# An antibody Fv against two loops of a DUF2190 family protein

A lone aspartate stands out on this target: it is the only charged residue in a site otherwise made of alanine, leucine, isoleucine and proline. The target is a DUF2190 family protein from Hyphomicrobiales, possibly a single domain of it, and the binder is an antibody Fv. All structures and binding effects described here are computed, and none is measured.

Target sequence: MKTFIQDGQVVPMTAPAGGVTSGTAYLIGGVVVVAMQDAAVGAKFPAMVDGCMWLPKQPALAIAEGSVLYWDNTNKYLTTTTASNTKCGFAYNGGALAADAQIQIRLYAQSQ

Starting Fv: VH: EVQLVESGGVLVKPGGSLKLSCAASGFTFSNYWMSWVRQTPEKRLEWVATIDDDGKYKYYTDDVKGRFTVSRDNARNNLFLQMSHLRSEDTGIYYCSRGHRSLYFEFWGRGTTLTVSS VL: DIQMTQSPTSLSVSVGETVTITCRISENIGKFLAWYQQKEGKSPQLLVYAASNLADGVPSRFSGSGSGTQYSLKINSLQSEDFGNYYCQHHLKVPLTFGGGTKVEIK

Structure prediction before any mutation:
């Protein structure tokens, strides 16, 4: 009996309220994913759960390379603050300076 | 050469209002985050406020929130600090500073002195 | 707010001596630390940023070091123009805070 279905870098998920926009991060249940295409609420979409990408960064926050990153679903950016935020990866390629609007993250979705 | 010239510091009674100005020259003002830093009579340095390059984000130290407003005029190369409900603890030298993208202070003005006293 | 504790509060030293000033911080700031010098009657001037990088024009007798929650400024062979006040400042995130200062004066 075969229990394997597919490689897990991109998985099908259901678009939450408001739908999803390609290239934007979303908190779905306990995981942070990036939508690979637009989808209306309730539609299936390809969700990237693993990879290297640019995502928004908390303004006026410097982040060192290797820092653990958390998604602030209220403000829609990455931060180093753990409280009320979802761990979703780490900073690479030098991190970010306080004035940078975005940061390079190695995304890895994990259950909290 | 980078020049920052603060003005507007005077003696003010508690509860009063005042607007400080900083004239900037020698650099492209609109490309830089700008800050106000004050020095108390005891020689302590205190960060007061920071404004980003286009004025979208403004940050304040907790004890001035709701009383102070930082602003900028990129057409005239001016930084401002509007102060209200002034207290004796606000007494000090107010410096205009050009911040680096990493929020350290590369250049400091000469300062303007605010005294809040009865 | 990130609390920053400088030590010593003051130093009495002679020209040619080596001085070390320490800044202890209430949380890990990832080497986002600056040092400033303020001479009497003058505005502060940047000496060090990112814990160990000298600002332009700063003499090589100055050096910064440290990581995590503890950082130091060292002045090798102190000169007469080095007397004044020294401040650390973290530049990790807002709100920004300074150390209480260290006065370096002639013995």
């Amino acid at each position: 009996m075969k229990t394997f279905i597919q490689d897990g870098q991109v998985v099908p998920m259901t678009a939450p309220a408001g739908g999803v926009t390609s290239g934007t991060a979303y908190l779905i249940g306990g995981v942070v994913v990036v939508a690979m295409q637009d989808a209306a609420v309730g539609a299936k979409f390809p969700a990237m759960v693993d990879g290297c990408m640019w995502l928004p960064k908390q303004p006026a926050l410097a982040i060192a390379e290797g820092s653990v990153l958390y998604w602030d679903n209220t403000n829609k950016y990455l931060t180093t603050t753990t409280a009320s935020n979802t761990k979703c990866g780490f900073a690479y390629n030098g991190g970010a300076l306080a004035a940078d609007a975005q940061i390079q993250i190695r995304l890895y979705a994990q259950s909290q | 050469e980078v020049q920052l010239v603060e003005s507007g510091g005077v003696l003010v009674k508690p509860g009063g209002s005042l607007k400080l100005s900083c004239a900037a020259s020698g650099f492209t003002f609109s490309n830089y985050w700008m800050s106000w830093v004050r020095q108390t009579p005891e020689k302590r340095l205190e960060w007061v406020a920071t404004i980003d390059d286009d004025g979208k984000y403004k940050y304040y130290t907790d004890d001035v929130k709701g009383r102070f407003t930082v602003s900028r005029d990129n057409a005239r190369n001016n930084l401002f600090l509007q102060m209200s409900h002034l207290r004796s603890e606000d007494t000090g030298i107010y410096y205009c500073s050009r911040g680096h993208r990493s929020l350290y202070f590369e250049f400091w003005g000469r300062g303007t002195t605010l005294t809040v006293s009865s | 707010d990130i609390q920053m504790t400088q030590s010593p509060t003051s130093l009495s030293v002679s020209v040619g001596e080596t001085v070390t000033i320490t800044c202890r911080i209430s949380e890990n700031i990832g080497k986002f630390l600056a040092w400033y010098q303020q001479k009497e009657g003058k505005s502060p001037q940047l000496l060090v940023y990112a814990a160990s990088n000298l600002a332009d024009g700063v003499p090589s007798r100055f050096s910064g070091s440290g990581s995590g929650t503890q950082y130091s400024l060292k002045i090798n062979s102190l000169q007469s123009e080095d007397f004044g006040n020294y401040y650390c400042q973290h530049h990790l995130k807002v709100p920004l805070t300074f150390g209480g200062g260290t006065k370096v004066e002639i013995k």

Numbering runs sequentially along each chain. Binder residues are marked heavy or light, and each variant is built on the baseline, the best design so far.

The site spans two target loops, Pro59 to Ala64 and Ala96 to Asp100. Along the first, heavy Tyr57 lies against target Pro59, while heavy Tyr59 and light Val94 meet target Ala60. Light Lys93 touches target Leu61, light Leu92 touches target Ala62, and light Phe32 covers target Ala62, Ile63 and Ala64. Light Val94 and Leu92 also form backbone hydrogen bonds with their alanines.

On the second loop, heavy Arg101 rests on target Leu97 and Ala99, hydrogen-bonds backbone to backbone with Ala98 and Ala99, and forms a salt bridge with Asp100. Heavy Trp33 and Leu103 span both loops, reaching from target Ala60 to Ala99 and Ala98, respectively.

## The central contacts and their surroundings

With heavy Leu103Ile and light Phe32Tyr, Lys93His and Val94Pro, the predicted interface is far worse than the baseline's. The variant has no reliable pose, so its contacts cannot be read. All four original residues touch the target's first loop. Proline lacks an amide hydrogen and constrains the backbone, which could disturb the bond from light position 94 to target Ala60, but no single mutation can be blamed.

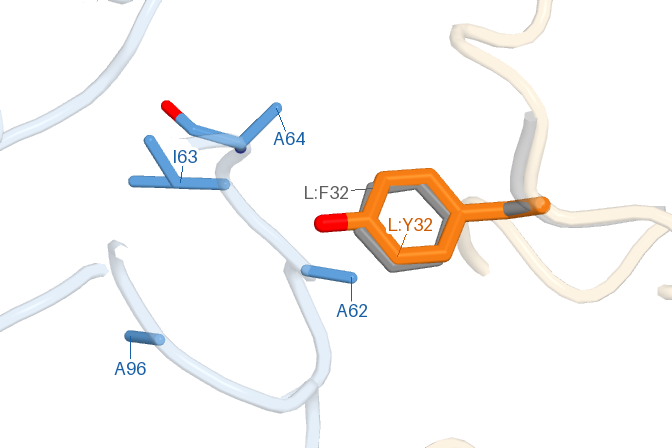
Light Phe32Tyr is shown with target Ala62, Ile63, Ala64 and Ala96, with the old side chain gray, the new one orange and the target's residues blue. In every panel, a dashed line is a polar contact in that particular model; the discussion ignores those that don't recur across predictions.

After heavy Gly55Glu and His100Thr, the predicted affinity is higher. Neither position, in CDR-H2 and CDR-H3 respectively, has a steady target contact before or after, and heavy Arg101 actually stops packing against target Ala99. The contacts do not explain the gain, though an effect on loop shape is possible. Both mutations enter the baseline.

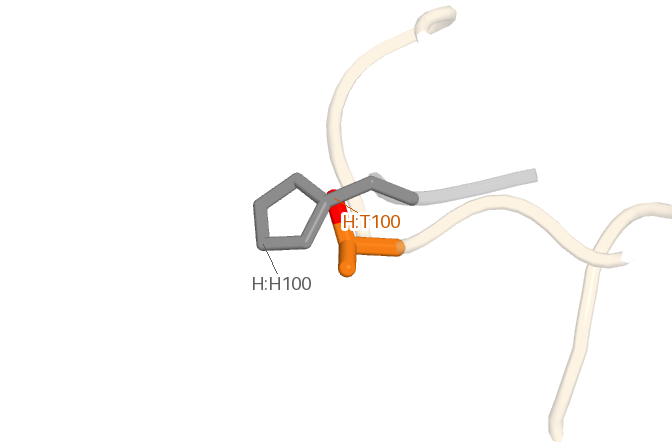
Heavy His100Thr is shown, with no target residue close enough to draw.

Heavy Leu103Ile and light Lys93Ala modify the binder next, and its predicted affinity falls. Heavy Ile103 still sits against target Ala60 and Ala98. Light Ala93, however, only grazes target Ala60 and Leu61, where lysine packed against Leu61. Lysine's long hydrocarbon stem can serve as a nonpolar surface, so its loss is a plausible cause, although isoleucine's different branching may also matter. Neither is kept.

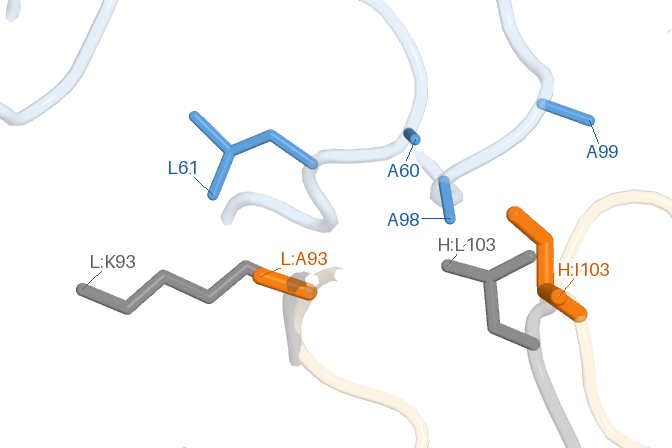
Heavy Leu103Ile and light Lys93Ala are shown with target Ala60, Leu61, Ala98 and Ala99.

Should light Phe32Asn be adopted, the target is expected to be held more weakly. The CDR-L1 phenyl ring covers target Ala62, Ile63 and Ala64, whereas asparagine just brushes Ala62. A small polar amide seems a poor substitute on this nonpolar stretch. Heavy Arg101 regains its contact with target Ala99, but that does not compensate, and the phenylalanine stays.

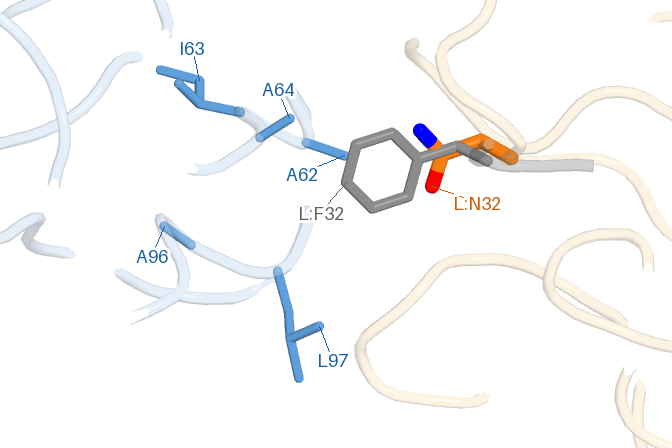
Light Phe32Asn is shown with target Ala62, Ile63, Ala64, Ala96 and Leu97.

For heavy Tyr59Lys, Arg101Met and Leu103Tyr with light Leu92Trp, the modelled interface is far worse than the baseline's. No dependable pose emerges. Methionine cannot form a salt bridge with target Asp100, lysine replaces a ring beside target Ala60, and two leucines that fit against target alanines become bulky aromatics. Any of these could contribute, and the set is discarded.

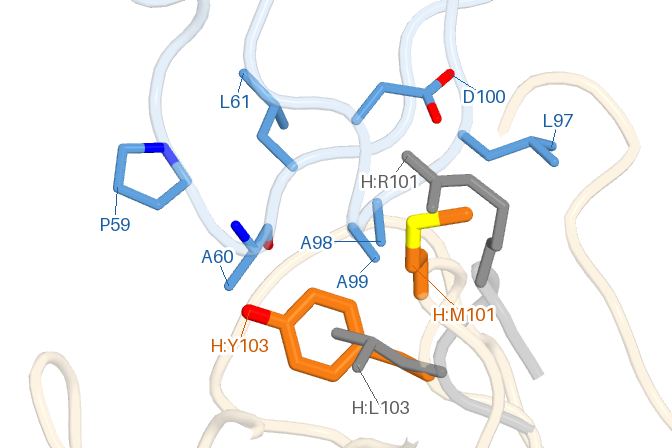
Heavy Arg101Met and Leu103Tyr are laid onto the baseline's pose, with target Pro59 to Leu61 and Leu97 to Asp100.

After heavy Ser102Gly, the computed affinity is higher. Both serine and glycine only skim target Leu97 and Ala98. The difference appears across the interface, where light Phe32 now also packs against target Leu97 and so touches both loops. Glycine removes a side chain and allows more backbone conformations, which may let the surfaces settle closer. It joins the baseline.

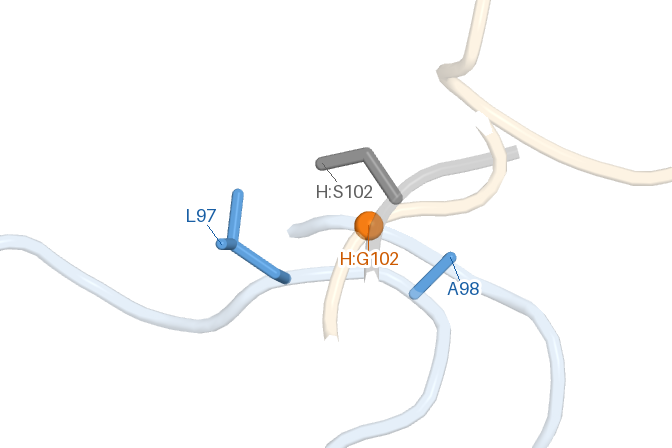
Heavy Ser102Gly is shown with target Leu97 and Ala98.

## CDR-L1 and the neighboring loops

Light Gly30Phe adds a ring to CDR-L1, and the predicted affinity holds about steady. Glycine hardly reaches target Ala64, while phenylalanine packs against it. The backbone bond between light Val94 and target Ala60, which had faded from the baseline, also reappears. Covering one methyl group may be worth too little to register, and the mutation is not carried forward here.

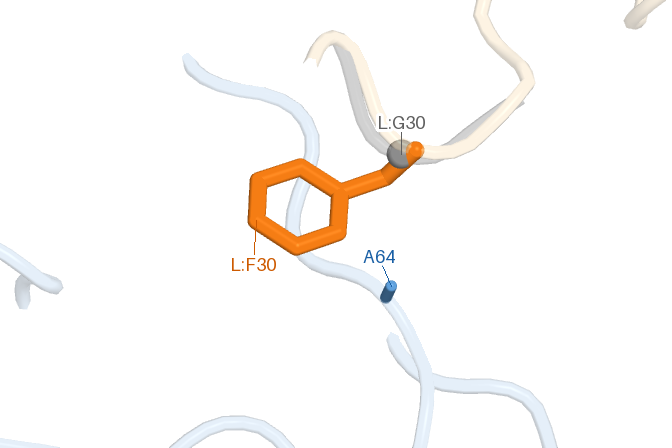
Light Gly30Phe is shown with target Ala64.

With light Ile29Val, the target is expected to be held about as tightly as before. Neither residue makes lasting contact with it. Trimming one carbon from a side chain that probably supports the loop appears to be tolerated, and the baseline is unchanged.

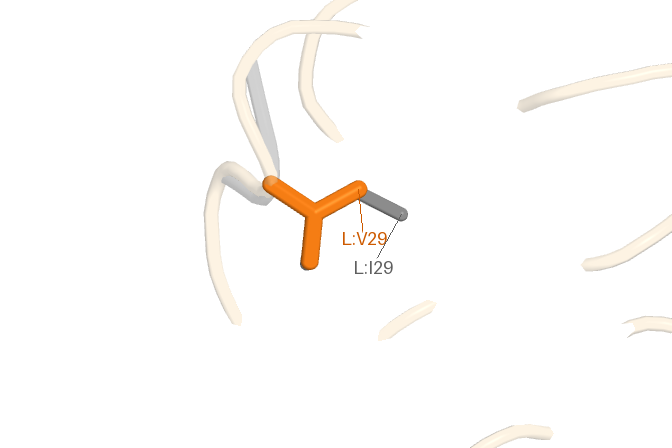
Light Ile29Val is shown, with no target residue close enough to draw.

Combining light Gly30Val, Phe32Val, Leu92Tyr and Lys93Trp gives a predicted interface far worse than the baseline's. The variant cannot be placed on the target with confidence. It removes the ring that spans both target loops and puts large aromatics into CDR-L3 beside target Leu61 and Ala62. Lost coverage and crowding are both plausible, but cannot be separated. The set is dropped.

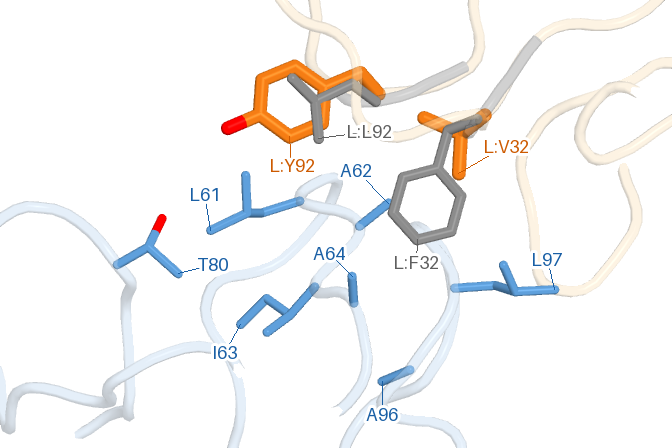
Light Leu92Tyr and Phe32Val are shown with target Leu61 to Ala64, Thr80, Ala96 and Leu97.

## Across the heavy and light faces

After heavy Tyr57Phe and Arg101Met with light Leu92Ser and Lys93Val, the predicted affinity is far lower. There is no trustworthy pose to inspect. Phenylalanine retains a ring that could meet target Pro59, but methionine gives up the charge facing target Asp100, and the shorter light side chains offer less surface to target Leu61 and Ala62. The individual costs are unknown, and none of the mutations is kept.

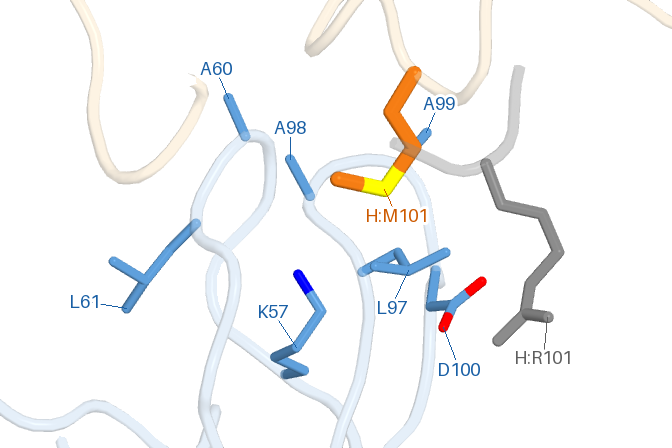
Heavy Arg101Met is laid onto the baseline's pose, with target Lys57, Ala60, Leu61 and Leu97 to Asp100.

Heavy Asn31Ser alters CDR-H1, and the predicted affinity stays about level. One small polar residue replaces another, and neither has a steady contact with the target, which fits the lack of effect. The baseline retains asparagine.

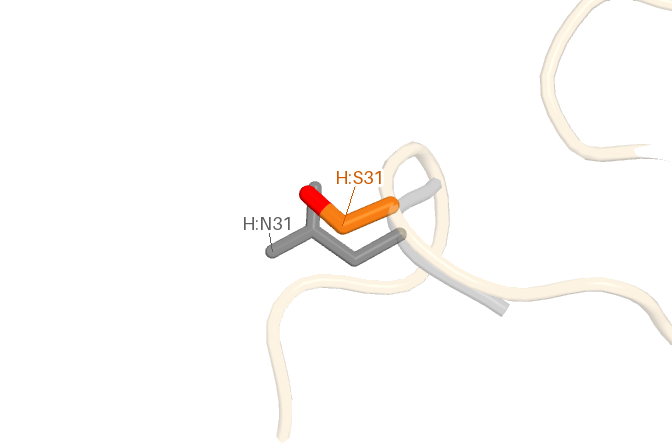
Heavy Asn31Ser is shown, with no target residue close enough to draw.

Should heavy Arg101Lys and Gly102Glu be adopted with light Phe32Val and Val94Ala, the target is expected to be held far more weakly. The pose is too uncertain to give contacts. Lysine preserves the positive charge but not arginine's shape, and glutamate brings bulk and negative charge to the loop facing target Asp100. Both light mutations shrink nonpolar side chains that touch the target. Keeping a charge at heavy position 101 evidently cannot rescue this combination, which is set aside.

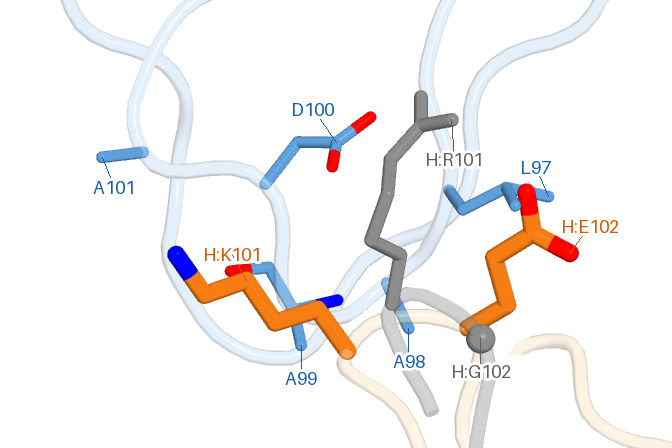
Heavy Arg101Lys and Gly102Glu are laid onto the baseline's pose, with target Leu97 to Ala101.

For light Phe32Ile alone, the modelled interface is far worse than the baseline's. Isoleucine keeps the contact with target Ala62 but loses Ile63, Ala64 and Leu97. Since both isoleucine and asparagine fall short here, the likely requirement is the ring's broad, flat reach, which hydrophobicity alone does not supply. Phenylalanine remains.

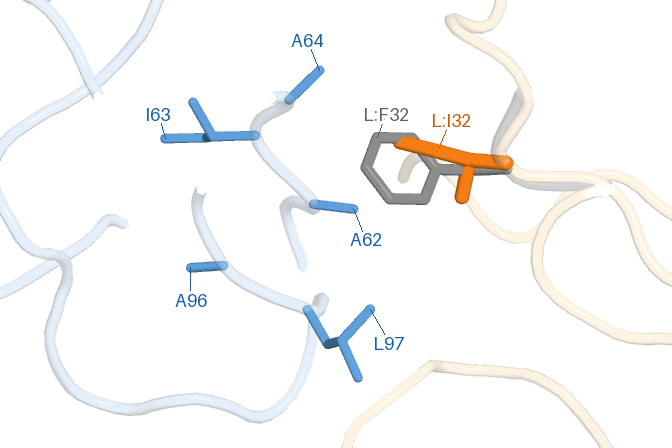
Light Phe32Ile is shown with target Ala62, Ile63, Ala64, Ala96 and Leu97.

After heavy Thr100Phe and Leu103Val with light Phe32Leu and Leu92Ala, the computed affinity is far lower. No convincing pose is found. A large ring replaces a threonine that only grazes target Ala99, while the other mutations shrink side chains lying against target Ala60, Ala62, Ala98 and their neighbors. The result fits a need for close nonpolar packing without isolating a cause, and the baseline stands.

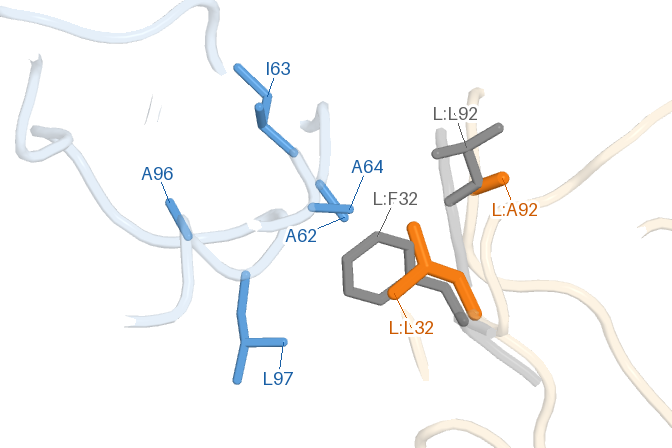
Light Phe32Leu and Leu92Ala are laid onto the baseline's pose, with target Ala62, Ile63, Ala64, Ala96 and Leu97.

## CDR-H3 and the rim of the site

Heavy Arg101Thr shortens a CDR-H3 side chain, and the predicted affinity falls. Threonine still packs against target Leu97 and keeps the backbone bonds to Ala98 and Ala99, which need no particular side chain. What disappears is the salt bridge and packing with target Asp100. This single mutation suggests that arginine's reach and charge add to what the backbone provides, so arginine stays.

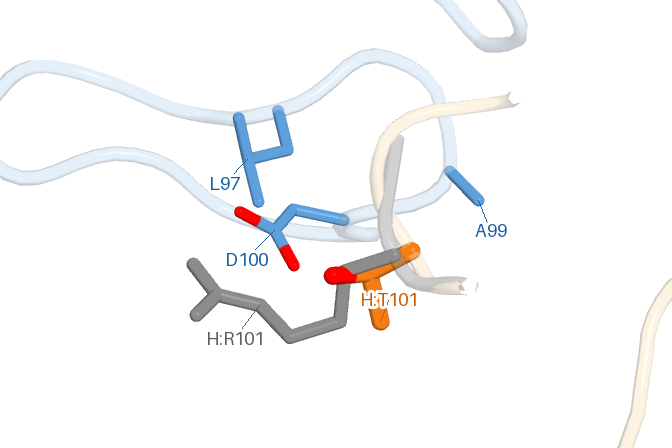
Heavy Arg101Thr is shown with target Leu97, Ala99 and Asp100.

With heavy Asn31Ser, Asp53Lys and Tyr104Asn plus light Gly30Phe, the target is expected to be held more tightly. Light Phe30 again packs against target Ala64, and the backbone bond from light Val94 to target Ala60 returns. None of the mutated heavy positions contacts the target steadily, before or after.

Heavy Asn31Ser and light Gly30Phe each made little difference alone, which points toward heavy Asp53Lys, heavy Tyr104Asn or a combined effect. The contacts cannot decide among these. All four enter the baseline.

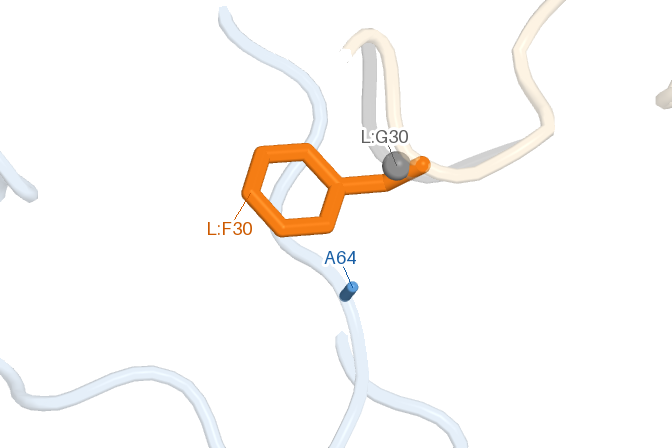
Light Gly30Phe is shown with target Ala64.

For heavy Arg101Val with light Phe30Val, the predicted interface is worse than the baseline's. Heavy Val101 keeps the backbone bonds and packs against target Leu97, Ala99 and Asp100, but cannot form the salt bridge. Light Val30 still meets target Ala64, while light Lys93 loses its contact with target Leu61. The missing charge is a likely cause, as with threonine, though the light-chain changes may contribute. Neither mutation is kept.

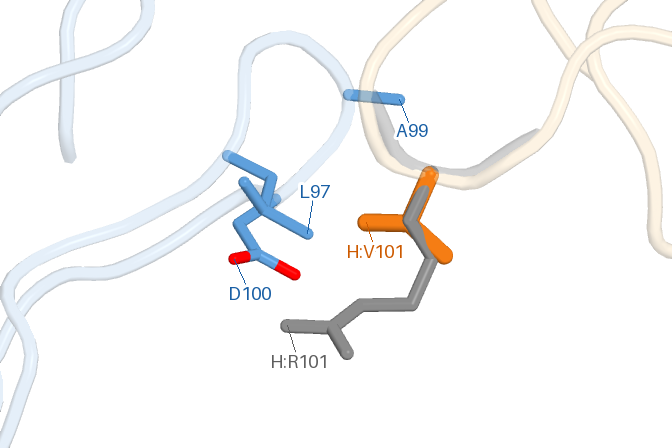
Heavy Arg101Val is shown with target Leu97, Ala99 and Asp100.

## The whole interface

The best design carries heavy Asn31Ser, Asp53Lys, Gly55Glu, His100Thr, Ser102Gly and Tyr104Asn, together with light Gly30Phe. It is predicted to bind far better than the starting Fv, and its modelled pose is confident.

Final Fv: VH: EVQLVESGGVLVKPGGSLKLSCAASGFTFSSYWMSWVRQTPEKRLEWVATIDKDEKYKYYTDDVKGRFTVSRDNARNNLFLQMSHLRSEDTGIYYCSRGTRGLNFEFWGRGTTLTVSS VL: DIQMTQSPTSLSVSVGETVTITCRISENIFKFLAWYQQKEGKSPQLLVYAASNLADGVPSRFSGSGSGTQYSLKINSLQSEDFGNYYCQHHLKVPLTFGGGTKVEIK

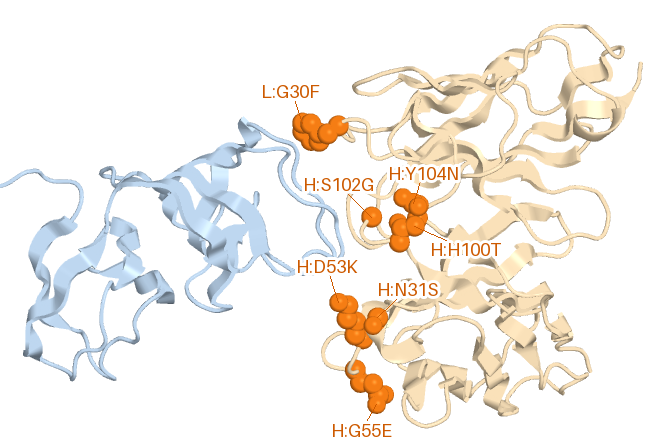
The final complex is shown with the target pale blue, the binder pale orange and the side chains that differ from the start as orange spheres.

The predictions favor a binder that covers the target's nonpolar loops and answers its aspartate. The clearest preferences are phenylalanine at light position 32, spanning target Ala62 to Ala64 and Leu97, and arginine at heavy position 101, pairing with target Asp100. Glycine is favored over serine at heavy position 102.

Around these, the best model keeps heavy Trp33, Tyr57 and Tyr59 as aromatic cover near target Pro59 and Ala60. It also keeps mid-sized nonpolar side chains at heavy Leu103 and light Leu92 and Val94, and the long stem of light Lys93 against target Leu61. Backbone hydrogen bonds from heavy Arg101 and light Leu92 and Val94 tie down both loops. These residues were either never mutated or changed only in groups, so their individual requirements are less certain.

The predictions argue against shrinking the ring at light position 32, removing the charge at heavy position 101, or replacing several central contact residues at once. They favor keeping that core and varying its surroundings, as every set of mutations carried forward does.